# A nanobody at the surface of cytidine deaminase

Cytidine deaminase is the enzyme that converts cytidine to uridine. The site studied here comprised its N-terminal helix, a neighbouring strand and part of a second helix.

Target sequence: MATTDLIELAIETSKQAYVPYSHFPVGAVLVAKDGNIYTGVNIENASYPLTNCGERTAIFKAVSEGQREFSELIVYGQTEKPISPCGACRQVMVEFFEQDLKVTLVAKDKSTVEMTVGELLPYSFTDLN

Starting nanobody sequence: QVQLQESGGGLVQAGGSLRLSCAASGTDDIVFLMGWYRQAPGKEREFVATIRNRLDPDYADSVKGRFTISRDNAKNTVYLQMNSLKPEDTAVYYCAVLIGFRNPSGTYRRYWGQGTQVTVSS

Modelled complex:
Amino acid sequence: MATTDLIELAIETSKQAYVPYSHFPVGAVLVAKDGNIYTGVNIENASYPLTNCGERTAIFKAVSEGQREFSELIVYGQTEKPISPCGACRQVMVEFFEQDLKVTLVAKDKSTVEMTVGELLPYSFTDLN
Amino acid sequence: QVQLQESGGGLVQAGGSLRLSCAASGTDDIVFLMGWYRQAPGKEREFVATIRNRLDPDYADSVKGRFTISRDNAKNTVYLQMNSLKPEDTAVYYCAVLIGFRNPSGTYRRYWGQGTQVTVSS
């Protein structure tokens, strides 16, 4: 509902993606509980394991600025159905986000699916012992 | 501090018109998006219209053709021209702005106005 301006920001953000290998730009918008908003794009590397997704770029930017509490995440990609985050990004989400944090996934036609972090990664790996 | 001043609400007969305005002050940063949301009693706040600094408008389906959003970038002011008003348009209308900061780049903040009542009588 109140995510329309953030969807527009995610779309505009995606234009800055560094995607010479996949040609698949992703824009992410992360809202911290203090009201600050962080953007991220996917940043690819020829060594693919070094590629950083848009979601993680936004999360790491916010965390590096001292943020620890978040209210929502928006992810945009030029997909037919709302974009699906990769498993690594879902694992990073559970490290920093409450299970009930809302994630809005946006397709190229601006259609959306809203899921919680817990729905994206059920029974997650959060404790090493 | 960023301040939003809303005006233009009130009581109007069905079929009538109102023009809302919202001026953003207290910032030298780029106002990326300006827009309007509304909330009727007992309902969730809903999107009405937005306009980017490049003046590309977007509208909710329920208001397309009746409402027109515009902005004056020199005054950091957004306007909502509401024509052919219906009783279902009755709500508190909230101005919202999204401001982008230059350092660090890629950081934004949303600000909300206090709201202005629009009442459309039949």

All structures and outcomes below were computed, and none rested on a binding measurement. Numbering runs sequentially along each chain and follows no antibody scheme.

In the starting model, the binder's CDR3 loop ran along the target's strand at Ile37 and Thr39, while CDR2 residues Arg52 and Arg54 formed salt bridges with the target's Glu12.

## Step 1: p.Ala96Leu, p.Leu98Tyr and p.Gly100Gln

With these CDR3 swaps, the binder was predicted to engage the target more strongly than the starting design did, and all three were kept. Leu96 reached the target's Asp5, which alanine had not. Tyr98 exchanged leucine's contact with target Leu9 for one with Ile37 and added a hydrogen bond to Asp5. Gln100 made no lasting contact. Elsewhere, the binder's framework Tyr37 gained a hydrogen bond to the target's Thr4 backbone, while Gly106 lost its bonds to target Thr39. A closer fit around Asp5 may have helped, but no swap could be credited individually.

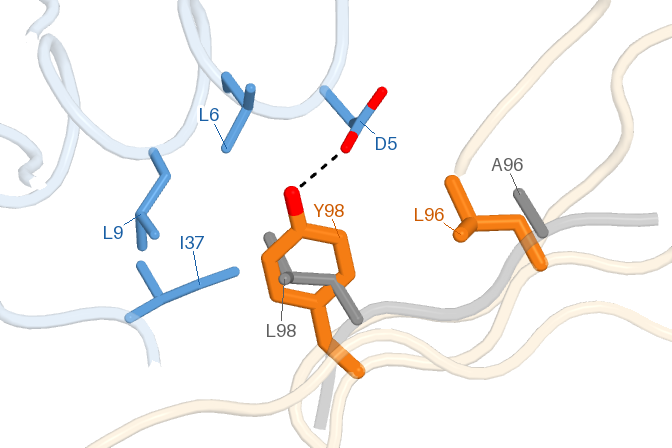
The p.Leu98Tyr and p.Ala96Leu swaps with target Asp5, Leu6, Leu9 and Ile37, showing old side chains in gray, new ones in orange and target residues in blue. These views use one predicted model apiece and draw its polar contacts as dashes; the text follows the consensus of the predictions, so the two can differ.

## Step 2: p.Tyr108Arg

With p.Tyr108Arg in CDR3, predicted binding deteriorated sharply against the best design so far, and the swap was dropped. Tyrosine had rested against the target's Leu9, Ile37 and Thr39. Arginine kept only the backbone hydrogen bond to Ile37, suggesting that a flexible, charged chain was a poor cover for this largely nonpolar patch.

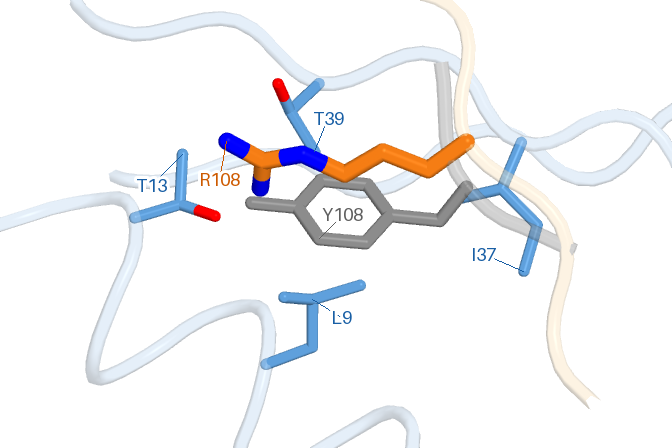
The p.Tyr108Arg swap with target Leu9, Thr13, Ile37 and Thr39.

## Step 3: p.Ser105Ala

The predicted outcome for p.Ser105Ala in CDR3, relative to the best design so far, was a gain, and alanine was retained. Serine's hydrogen bond to the target's Glu65 disappeared, while the backbone bond to Lys61 survived. The binder's Pro104 now lay against Glu65, and Gly106 recovered its bonds to target Thr39. Giving up the hydroxyl apparently let the loop settle more favorably.

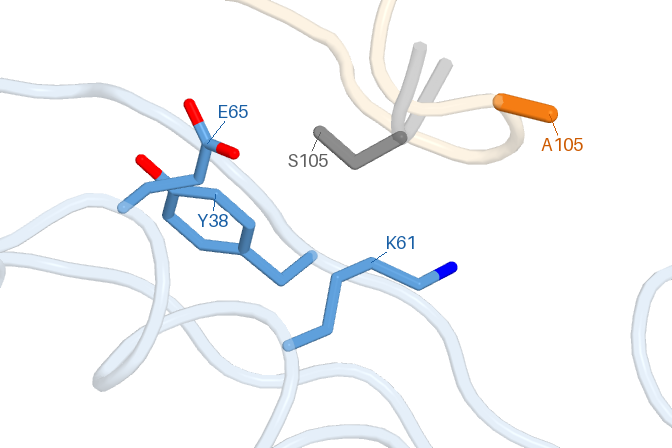
The p.Ser105Ala swap with target Tyr38, Lys61 and Glu65.

## Step 4: p.Phe32Tyr

The p.Phe32Tyr variant was predicted to engage the target more strongly than the best design so far, and took its place. In CDR1, phenylalanine had only grazed the target's Leu9, and tyrosine grazed both Leu9 and Glu12. A hydroxyl may suit that acidic neighbour, but such faint contacts did not explain the gain.

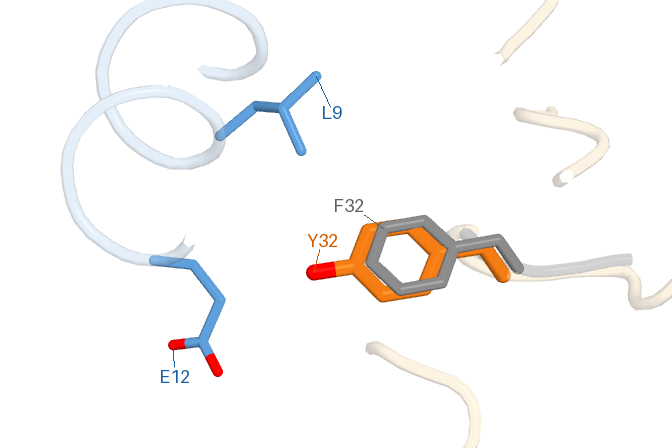
The p.Phe32Tyr swap with target Leu9 and Glu12.

## Step 5: p.Arg110Asp

With p.Arg110Asp in CDR3, predicted binding fell far below that of the best design so far, so arginine stayed. It had formed a salt bridge with the target's Asp5, hydrogen-bonded to Thr3 and leaned on Leu6. The variant could not be placed reliably on the target, plausibly because a short, negative side chain would lose that reach and repel Asp5.

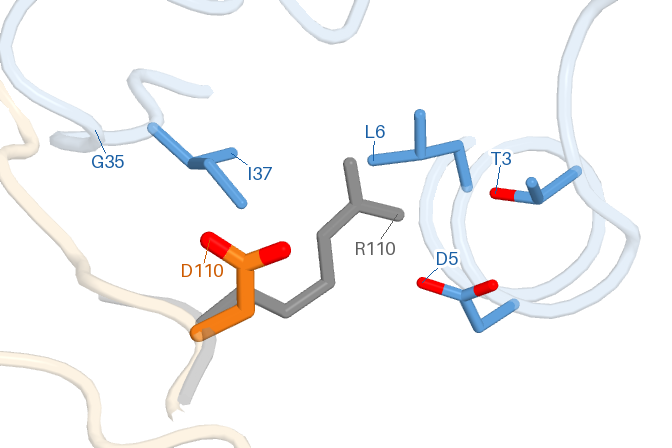
The p.Arg110Asp variant laid onto the earlier design's pose, with target Thr3, Asp5, Leu6, Gly35 and Ile37.

## Step 6: p.Gln100Arg

For p.Gln100Arg in CDR3, the computed comparison with the best design so far was a wash, and glutamine remained. Neither side chain made lasting contact with the target, so the added charge presumably had no partner.

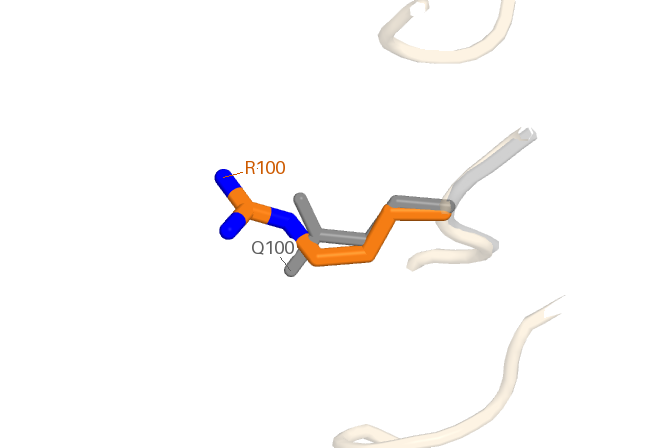
The p.Gln100Arg swap, with no target residue near enough to draw.

## Step 7: p.Pro57Thr and p.Asp58Asn

Carrying these CDR2 swaps, the binder was expected to engage the target more strongly than the best design so far, and both went forward. Position 57 made no persistent contact before or after. Asp58 had sat near the target's similarly charged Glu8, whereas neutral Asn58 lightly brushed Thr4 and Glu8. Relief of repulsion was a reasonable explanation, though replacing proline could also have eased the loop.

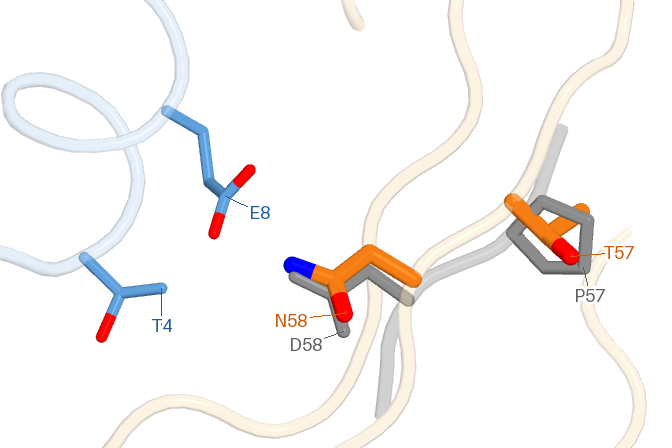
The p.Asp58Asn and p.Pro57Thr swaps with target Thr4 and Glu8.

## Step 8: p.Arg52His, p.Tyr98Lys and p.Phe101Gln

With one swap in CDR2 and two in CDR3, modelled binding deteriorated severely against the best design so far, and the set was discarded. Arg52 had rested on the target's Glu12, Tyr98 had engaged Asp5 and Ile37, and Phe101 had skimmed Asn36. No dependable arrangement of the complex emerged. Losing the ring at position 98 may have mattered, but its effect could not be separated from the others.

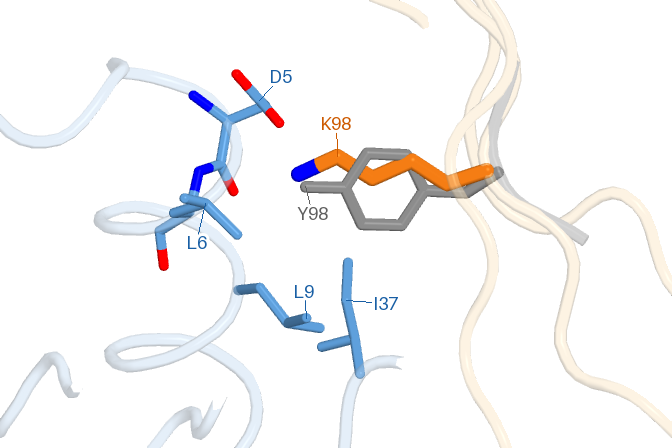
The p.Tyr98Lys swap with target Asp5, Leu6, Leu9 and Ile37, the variant laid onto the earlier design's pose.

## Step 9: p.Tyr108Gly

The predicted outcome for p.Tyr108Gly, set against the best design so far, was a heavy loss, and tyrosine stayed. Glycine preserved the backbone bond to the target's Ile37 but had no side chain to cover Leu9 and Thr39. The binder's Tyr98 also lost its hold on target Asp5. As with arginine, backbone pairing alone seemed insufficient.

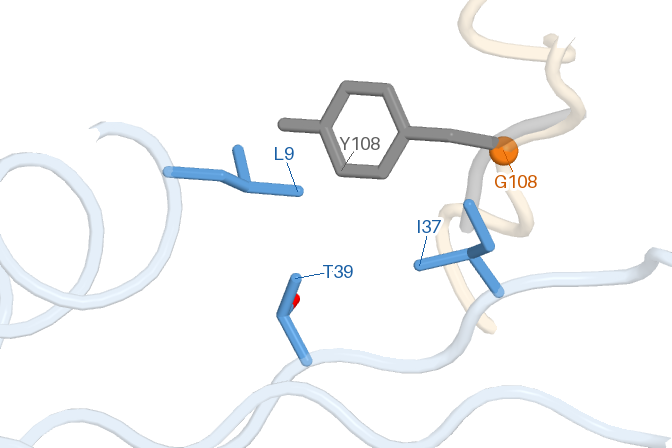
The p.Tyr108Gly swap with target Leu9, Ile37 and Thr39.

## Step 10: p.Arg52Asp, p.Leu96Ala and p.Tyr98Leu

This variant was predicted to engage the target less strongly than the best design so far and was set aside. In CDR2, Asp52 lost arginine's contact with the target's Glu12. In CDR3, Ala96 no longer reached target Asp5, and Leu98 touched Leu9 in place of Asp5 and Ile37. The binder's Tyr37 also lost hydrogen bonds to target Thr4 and Asp5. Any of these changes might have contributed.

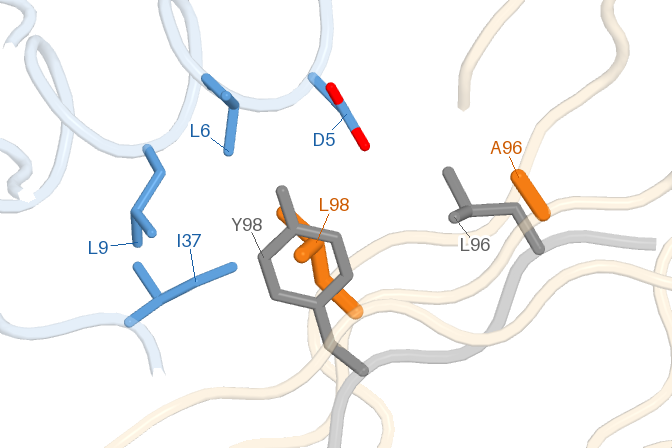
The p.Tyr98Leu and p.Leu96Ala swaps with target Asp5, Leu6, Leu9 and Ile37.

## Step 11: p.Leu33Pro

With p.Leu33Pro in CDR1, predicted binding dropped steeply from the best design so far, and the swap was rejected. Leucine had only brushed the target's Asp5, and proline brushed Leu9 instead. However, the binder's Tyr37 lost contacts with target Thr3, Thr4 and Asp5. Proline restricts the backbone and lacks an amide hydrogen, so it may have distorted the surrounding binding surface.

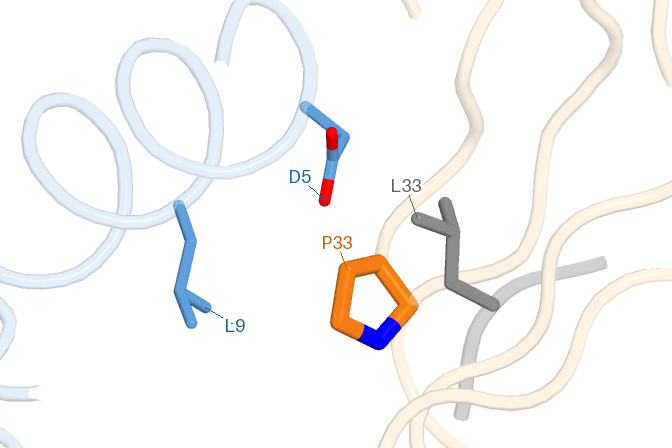
The p.Leu33Pro swap with target Asp5 and Leu9.

## Step 12: p.Leu55Gly and p.Leu96Ala

The computed outcome for this pair, compared with the best design so far, was a large loss, and neither was kept. CDR2 position 55 had no stable target contact in either form. Ala96 again gave up the target's Asp5, and the binder's Tyr37 lost hydrogen bonds to the backbone of target Thr4 and Asp5. Lost bulk at 96, a looser CDR2, or both could have been responsible.

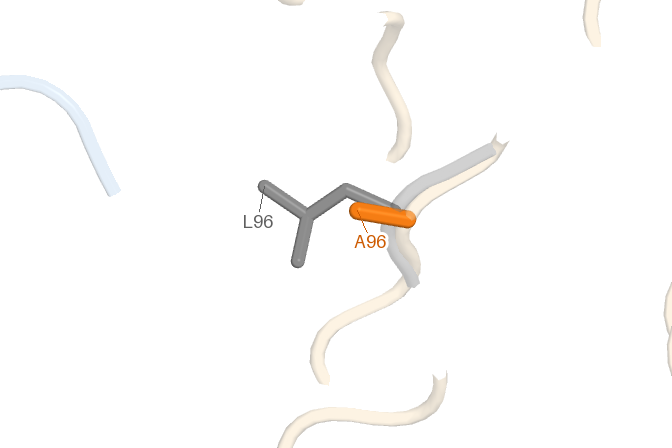
The p.Leu96Ala swap, with the old binder laid onto the new pose and no target residue near enough to draw.

## Step 13: p.Arg52Asp

The variant with p.Arg52Asp alone was predicted to engage the target less strongly than the best design so far, so arginine remained. Aspartate still touched the target's Glu12 but brought negative charges together, and the binder's Tyr37 lost contacts with target Thr3, Thr4 and Asp5. Repulsion was a likely cause. Since this swap was unfavorable by itself, step 10 could not establish the cost of its two companions.

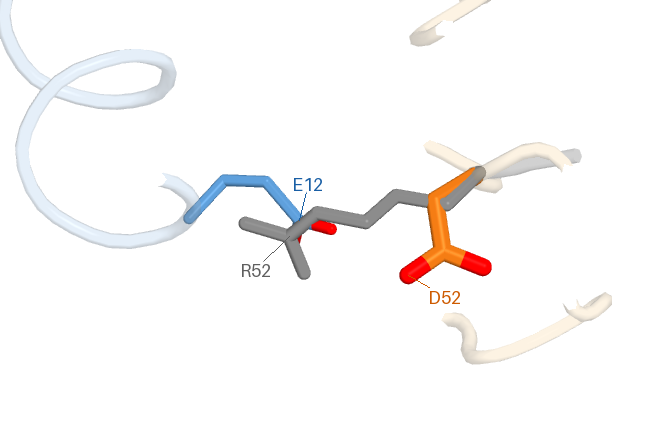
The p.Arg52Asp swap with target Glu12, the old binder laid onto the new pose.

## Step 14: p.Tyr108His

With p.Tyr108His, predicted binding deteriorated greatly against the best design so far, and the swap was abandoned. Histidine touched the target's Leu9 and Ile37 and kept the backbone bond, but no longer lay against Thr39. The binder's Gly106 lost its backbone pairing with Thr39, and Pro104 left target Lys61 and Glu65. A smaller, more polar ring apparently could not support the loop as tyrosine had.

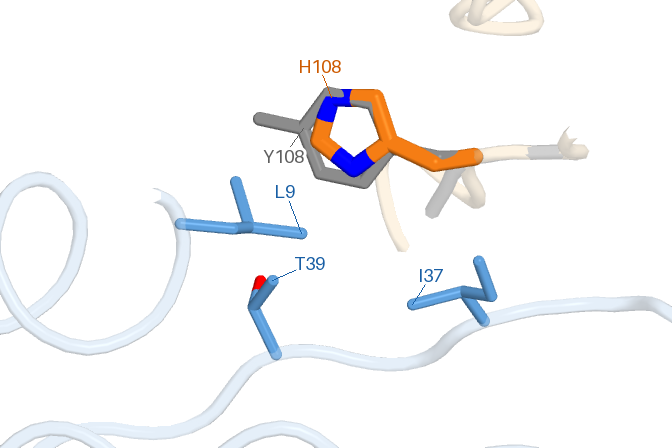
The p.Tyr108His swap with target Leu9, Ile37 and Thr39.

## Step 15: p.Gly106Leu

The predicted outcome for p.Gly106Leu in CDR3, measured against the best design so far, was a loss, and glycine was retained. Leucine kept a hydrogen bond from its backbone to the target's Thr39 but lost the backbone-to-backbone pairing. Glycine's small size and conformational freedom probably permitted the closer approach.

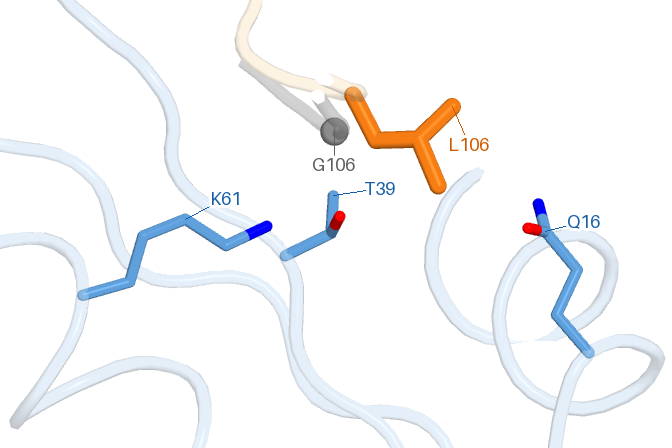
The p.Gly106Leu swap with target Gln16, Thr39 and Lys61.

## The resulting design and the target's preferences

The overall best design came from step 7 and carried p.Phe32Tyr, p.Pro57Thr, p.Asp58Asn, p.Ala96Leu, p.Leu98Tyr, p.Gly100Gln and p.Ser105Ala. It was predicted to bind far better than the starting design, with a confidently modelled interface.

Final nanobody sequence: QVQLQESGGGLVQAGGSLRLSCAASGTDDIVYLMGWYRQAPGKEREFVATIRNRLDTNYADSVKGRFTISRDNAKNTVYLQMNSLKPEDTAVYYCLVYIQFRNPAGTYRRYWGQGTQVTVSS

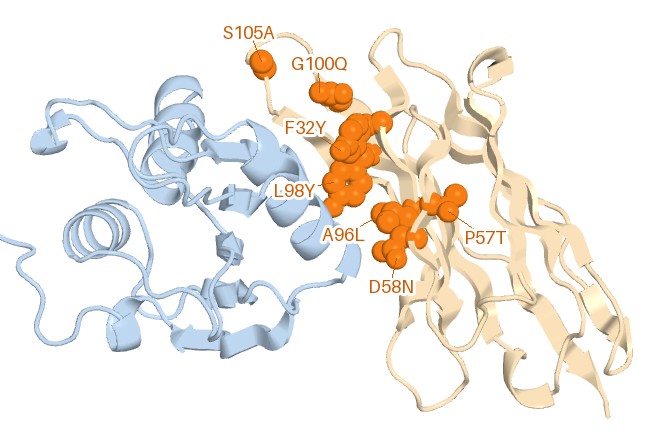
The final complex, with the target in pale blue, the binder in pale orange and side chains that differ from the start as orange spheres.

The predictions favored a CDR3 held closely against the target's strand, with tyrosine at binder position 108 covering target Leu9 and Thr39, glycine at 106 pairing with Thr39, and alanine over serine at 105. Around the target's Asp5, they favored the positive charge of Arg110, alongside the bulk of Leu96 and the hydrogen-bonding rings of Tyr98 and Tyr37, although these last three were never tested singly. Near the target's Glu12, the preferred binder had arginine at 52 and tyrosine at 32, and near Glu8 it had neutral asparagine at 58, adopted together with Thr57.

The predictions argued against acidic binder residues facing this acidic helix, proline at 33, bulk at 106, and arginine, glycine or histidine in place of Tyr108.